Engineer: What are the two sequences?

The target is the bacterial copper chaperone CopZ: MKLIIEGMSCNHCKMRVEKALSSIEGVKKASVDLDDGSAVVESSVELDREFLREVIDEAGYVLKGIED

The starting minibinder, of 82 residues, is: SIEEILRRLSHSPAGRIIVIMVRLARRGLRERKYDRVVTIFRQAKLQRSREAMELIFRAAREEMARRGGTGLLERLRRIANQ

Folding the sequences together gives this model.
């Protein structure tokens, strides 16, 4: 799945979001693309969309949408 | 209290994930959106987070004691025993 995220502007932001997403149990890969303003998430479990929104918000950014 | 436990958990990235699950579940309890509480609890089980499950169940038990309901707790117990 692909998360569309606003507010990421630097490599520190990328690392923060990747670390937050990777802290979710069952996430196998979290890869941020700063130019696209997105994160690709690979998970071995189904992830609740409101939960993902809260994780991004806690990291300091805004989840704008989720694409399959 | 749950607040004290959540404060201590916020010291680590793994603990912050648990805090988020518990906060979202507590919001669902306040709004009487029990299907969301069940969904979050199931997510915590799928992620093998016993700590999140315990904190969510405790919050649900406290809310149901206040309101007098029991159906939610039975749903959560069923998930925990799967």
């Amino acid at each position: 799945m692909k998360l569309i995220i606003e507010g990421m502007s630097c490599n520190h932001c990328k690392m923060r979001v990747e670390k937050a997403l990777s802290s979710i149990e069952g996430v196998k890969k979290a890869s941020v693309d700063l130019d696209d303003g997105s994160a690709v998430v690979e998970s071995s479990v189904e992830l609740d969309r409101e939960f993902l929104r809260e994780v991004i918000d806690e990291a300091g950014y805004v989840l704008k949408g989720i694409e399959d | 209290s749950i607040e004290e436990i959540l404060r201590r958990l916020s010291h680590s990235p793994a603990g912050r994930i648990i805090v988020i699950m518990v906060r979202l579940a507590r919001r669902g309890l306040r709004e009487r959106k029990y299907d969301r509480v069940v969904t979050i609890f199931r997510q915590a089980k799928l992620q093998r987070s016993r700590e999140a499950m315990e904190l969510i169940f405790r919050a649900a038990r406290e809310e149901m004691a206040r309101r007098g309901g029991t159906g939610l707790l039975e749903r959560l117990r069923r998930i925990a025993n799967q």

Where do they meet?

Analyst: The site on CopZ includes helical residues S23, E50, F51, E54, V55 and E58, and loop residues I24, E25 and V45 through D48. The binder's second helix lies across F51 and its acidic neighbours, while the third reaches the loops. All structures and effects on binding here are computed, not measured.

Engineer: What does Q47Y do to the starting design?

Analyst: It gives a predicted loss. Binder Q47, in the third helix, rests against target E25 and hydrogen-bonds to its backbone. The bulkier tyrosine may be unable to keep that bond, though the variant has no reliable structure.

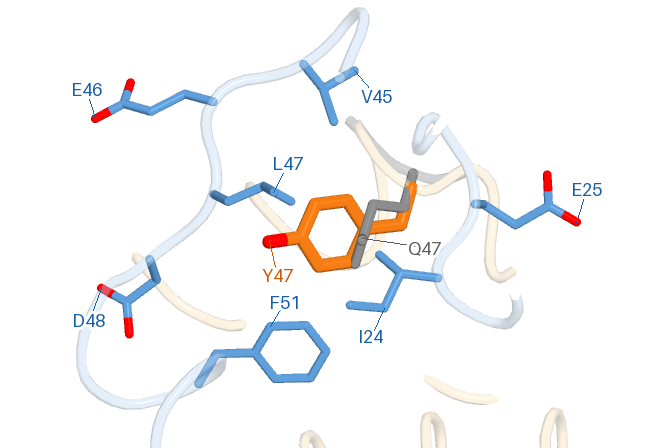
Q47Y near target E25, V45 and L47, with the old side chain gray, the new one orange and target residues blue. Here and below, any dashes link polar atoms that lie close in one sampled model; the text follows the consensus of the predictions, so the two can differ.

Engineer: And S49V, in a binder loop?

Analyst: Also a predicted loss, so the start remains the baseline. The serine has no stable contact with CopZ and the valine's placement is uncertain, leaving the result unexplained.

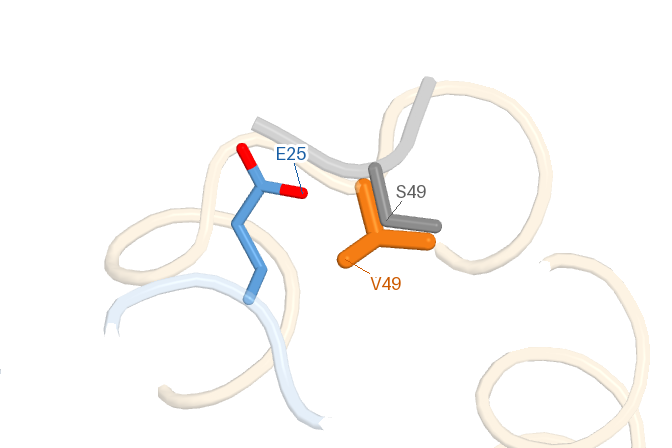
S49V near target E25.

Engineer: What about K33R, in another loop?

Analyst: That brings a large predicted gain and becomes the baseline. Neither side chain touches CopZ consistently. Elsewhere, binder R36 gains salt bridges with target D48 and E50, and binder Q43 gains a hydrogen bond to D48's backbone. Binder P13 and I17 lose their packing against target K19 and V55, respectively. The benefit seems indirect, perhaps from seating the third helix better against the acidic patch.

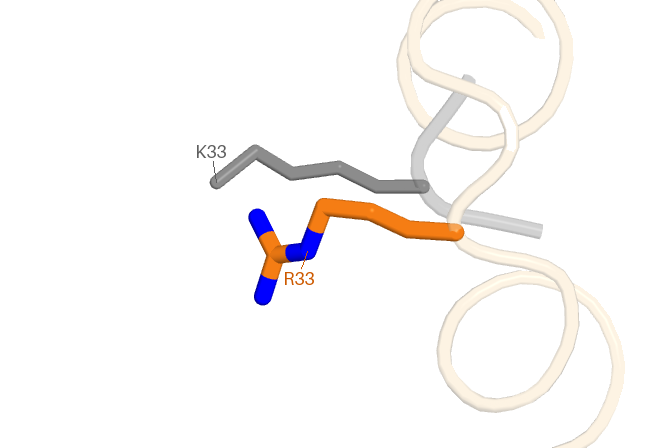
K33R, with no target residue close enough to draw.

Engineer: With R33 in place, how does I20L fare?

Analyst: A large loss is predicted. Binder I20, in the second helix, nestles among target F51, E54, V55 and E58. Leucine is the same size but branches farther from the backbone, so shape probably matters, although the variant cannot be placed with confidence.

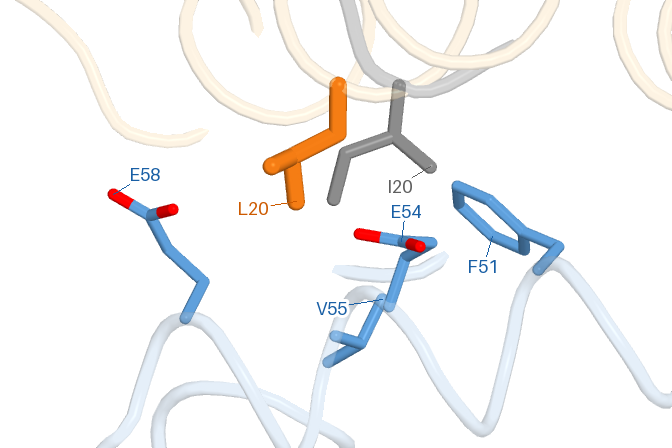
I20L among target F51, E54, V55 and E58.

Engineer: What happens with L46A in the third helix?

Analyst: It yields a predicted gain, making K33R+L46A the baseline. Alanine still touches target V45, as leucine does, and binder R36 adds packing against target E50. A methyl group may be enough here, letting the helix settle more comfortably.

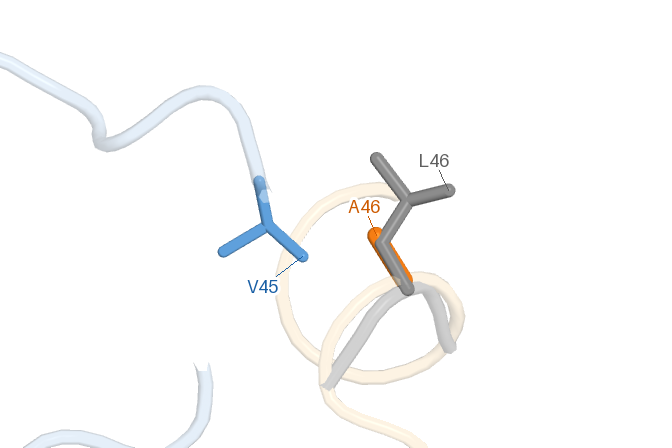
L46A beside target V45.

Engineer: And A46W at that same position?

Analyst: The predicted loss is large, so alanine stays. Tryptophan reaches target E46 as well as V45, and binder Q43 gains a bond to E46's backbone. However, binder I17 comes off target I24, and binder I40 off target D48. The big ring may gain local contact by displacing other parts of the interface.

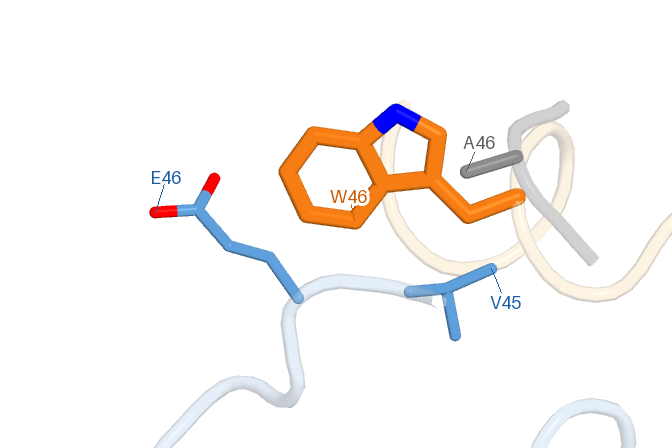
A46W beside target V45 and E46.

Engineer: How does I40M compare?

Analyst: Predicted binding is essentially unchanged, and the baseline keeps isoleucine. Both side chains lie against target D48 from the third helix, suggesting that methionine can fill the same role, though binder Q47 loses its bond to target E25.

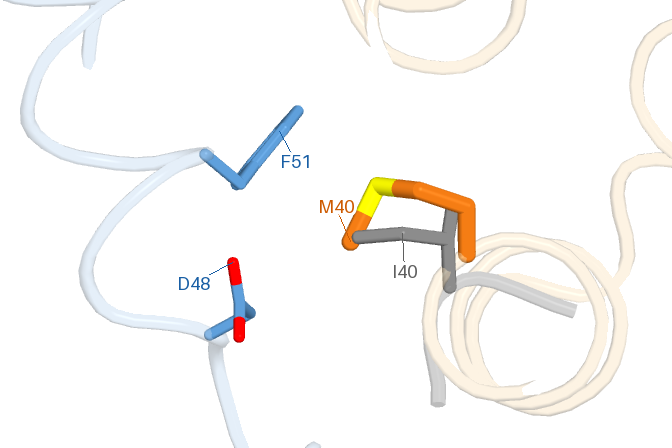
I40M near target D48 and F51.

Engineer: One turn along that helix, what does Q43Y do?

Analyst: This step produces a large predicted loss. Binder Q43 both packs against target L47 and F51 and hydrogen-bonds to the backbone of D48. No dependable structure emerges for tyrosine, but its rigid ring seems unlikely to do both jobs.

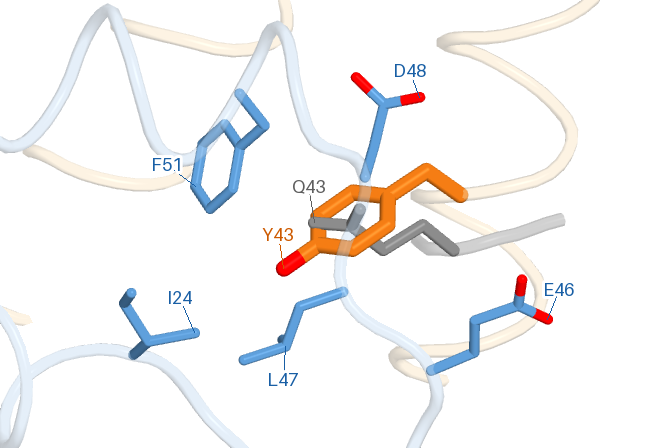
Q43Y near target L47, D48 and F51.

Engineer: And Q43I?

Analyst: Again a large predicted loss. Isoleucine touches target D48 and F51, but its side chain cannot hydrogen-bond. Binder I17 and I40 also lose contact with target I24 and D48, respectively. Both replacements suggest that this spot needs glutamine's slender shape and amide tip.

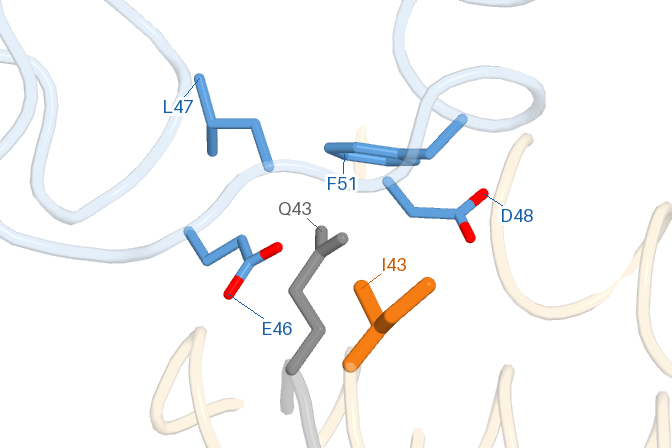
Q43I near target L47, D48 and F51.

Engineer: Back at position 40, what about I40H?

Analyst: It comes out as a predicted loss. Histidine trades packing against target D48 for packing and a hydrogen bond with E50. Binder Q43 gains a bond to target E46's backbone but leaves L47, binder I17 leaves target I24, and binder R23 loses its salt bridge to target E58. The new bonds apparently do not repay that rearrangement.

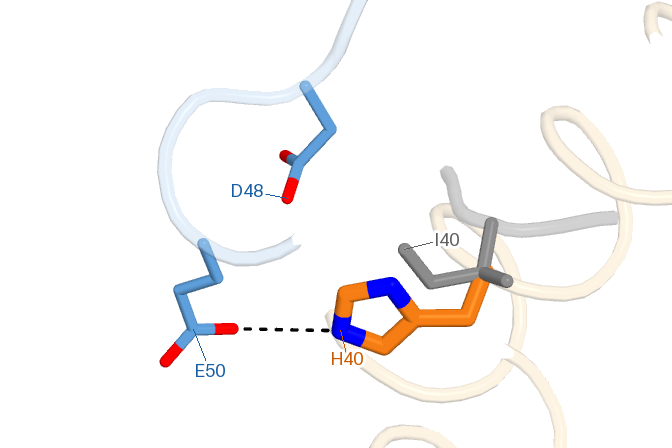
I40H beside target D48 and E50.

Engineer: What follows from I20M?

Analyst: A large predicted loss, with no trustworthy arrangement of the complex. Methionine, like leucine, is hydrophobic but lacks a branch next to the backbone. That supports the idea that isoleucine's particular shape suits the surface around target F51 and V55.

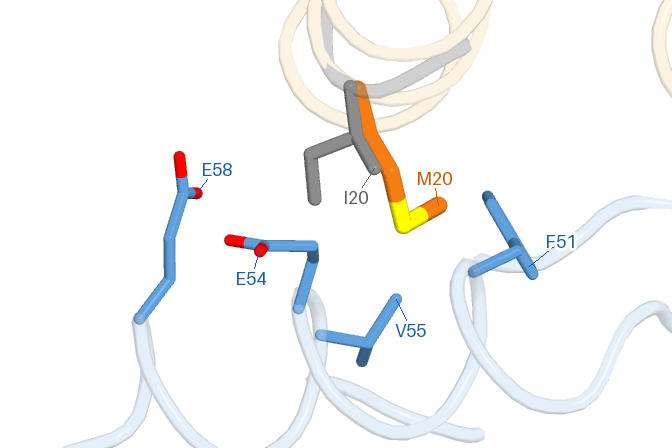
I20M laid onto the baseline's pose, among target F51, E54, V55 and E58.

Engineer: How about L24V, farther along the second helix?

Analyst: The prediction is a loss. Binder L24 spans target E50, F51 and E54, whereas valine reaches only E50. Binder R16 gains a salt bridge to target E58 and binder I40 meets target F51, but these seem not to compensate for the shorter reach.

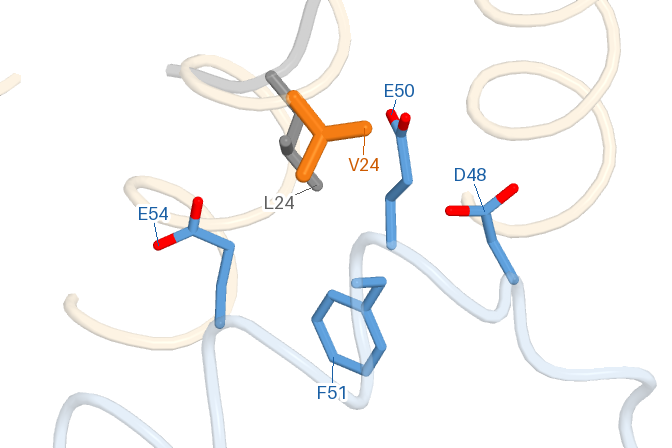
L24V near target E50, F51 and E54.

Engineer: And P13L, near the beginning of that helix?

Analyst: It is neutral in the prediction, so proline stays. Binder P13 only grazes target K19 and S23. Leucine packs against K19, while binder L24 loses touch with target E54. Those changes may cancel, or this edge may matter little.

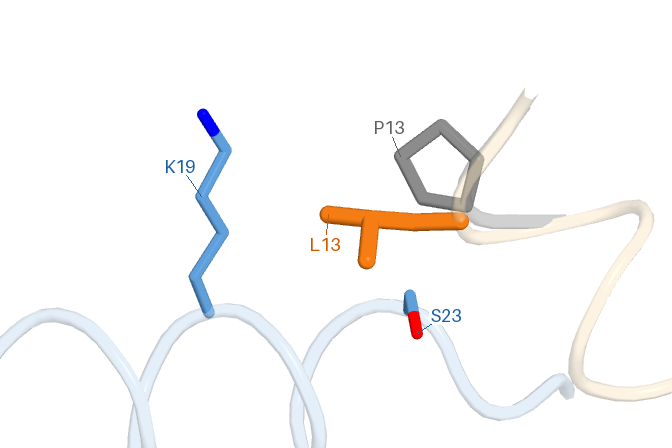
P13L near target K19 and S23.

Engineer: What does Q47K do?

Analyst: It causes a large predicted loss. In this baseline, binder Q47 lies against target E25 and V45. Lysine might seem a natural partner for E25, but glutamine's hydrogen bond goes to the backbone. As with tyrosine, the variant's structure is uncertain, so losing that bond is only a plausible cause.

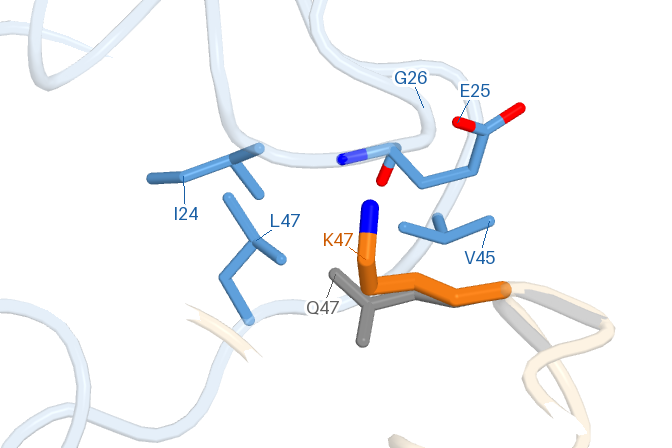
Q47K laid onto the baseline's pose, near target I24, E25 and V45.

Engineer: What about M21Y in the second helix?

Analyst: Here too the predicted loss is large. Binder M21 rests on target F51, and flexible methionine generally moulds well to aromatic rings. Tyrosine may crowd that spot, though there is no reliable structure to show it.

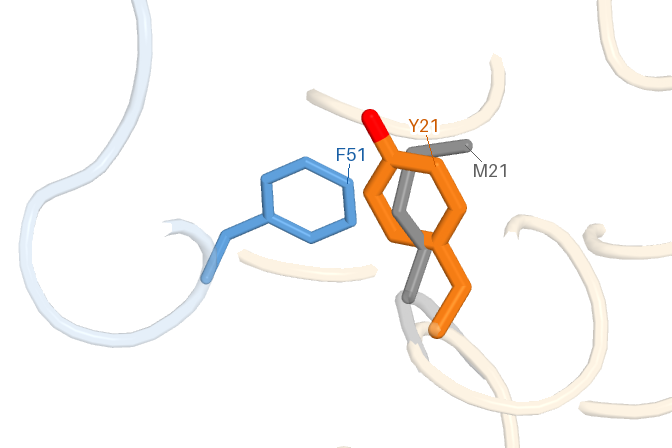
M21Y beside target F51.

Engineer: How does R33Q turn out?

Analyst: As a large predicted loss. Binder R33 only brushes target E50, and glutamine makes no lasting contact. Binder Q47 loses its bond to target E25, and binder R27 moves away from the similarly charged target R53. Direct contacts explain little. Positive charge may help near this acidic surface, but cannot be the whole reason, since lysine also fares much worse than arginine.

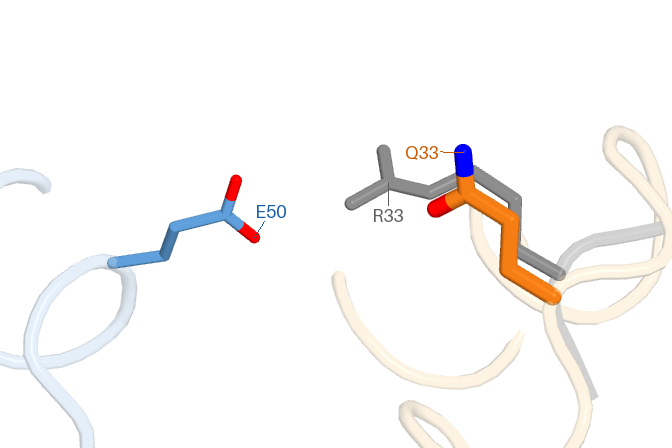
R33Q near target E50.

Engineer: And I17S, in the second helix?

Analyst: Predicted binding holds about level, and the baseline stands. Binder I17 touches target S23, I24 and F51. Serine keeps only F51, and binder L24 loses target E54. Contact with target I24 thus seems dispensable, so its disappearance alone probably does not explain the earlier losses.

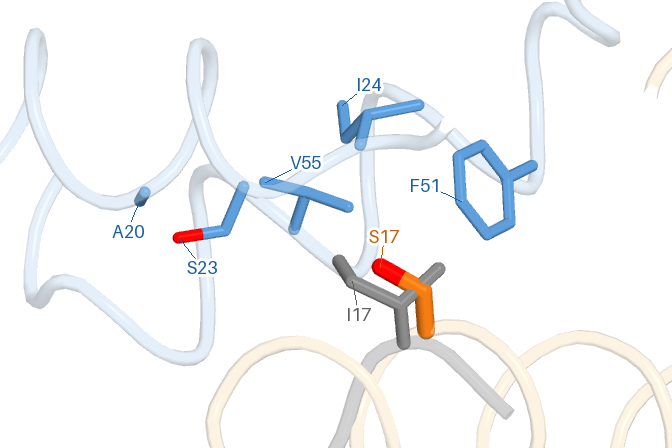
I17S near target S23, I24 and F51.

Engineer: Which design ranks best overall?

Analyst: K33R+L46A, with a large predicted gain over the start. Its sequence is: SIEEILRRLSHSPAGRIIVIMVRLARRGLRERRYDRVVTIFRQAKAQRSREAMELIFRAAREEMARRGGTGLLERLRRIANQ

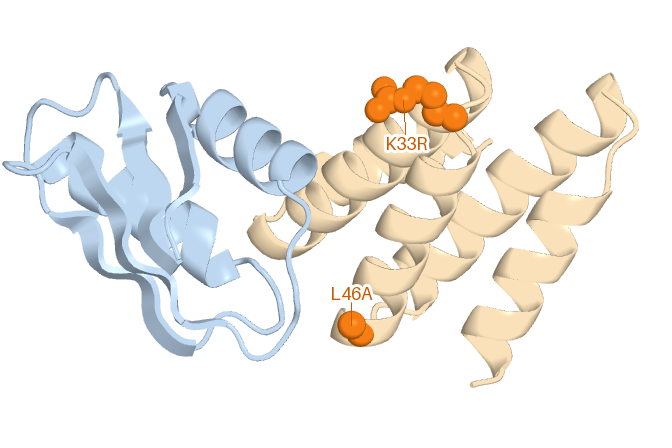
The whole final complex, with CopZ pale blue, the binder pale orange and the side chains changed by K33R+L46A as orange spheres.

Engineer: What does CopZ want from a binder?

Analyst: The predictions favor closely fitted hydrophobic side chains around target F51, namely binder I20, M21 and L24. Around these, arginines meet the acidic rim: binder R23 pairs with target E58, R27 with E54, and R36 with D48 and E50. Glutamines at binder positions 43 and 47 are preferred for bonding to the target's loop backbones. Arginine is favored at binder position 33 despite little direct contact, as are a small side chain at 46 and isoleucine or methionine at 40. Positions 13 and 17 appear more forgiving.

The predictions disfavor aromatic rings at binder positions 21, 43, 46 and 47, histidine at 40 and valine at 49. They also argue against reshaping I20, shortening L24, or trading either glutamine's backbone bond for extra hydrophobicity or charge.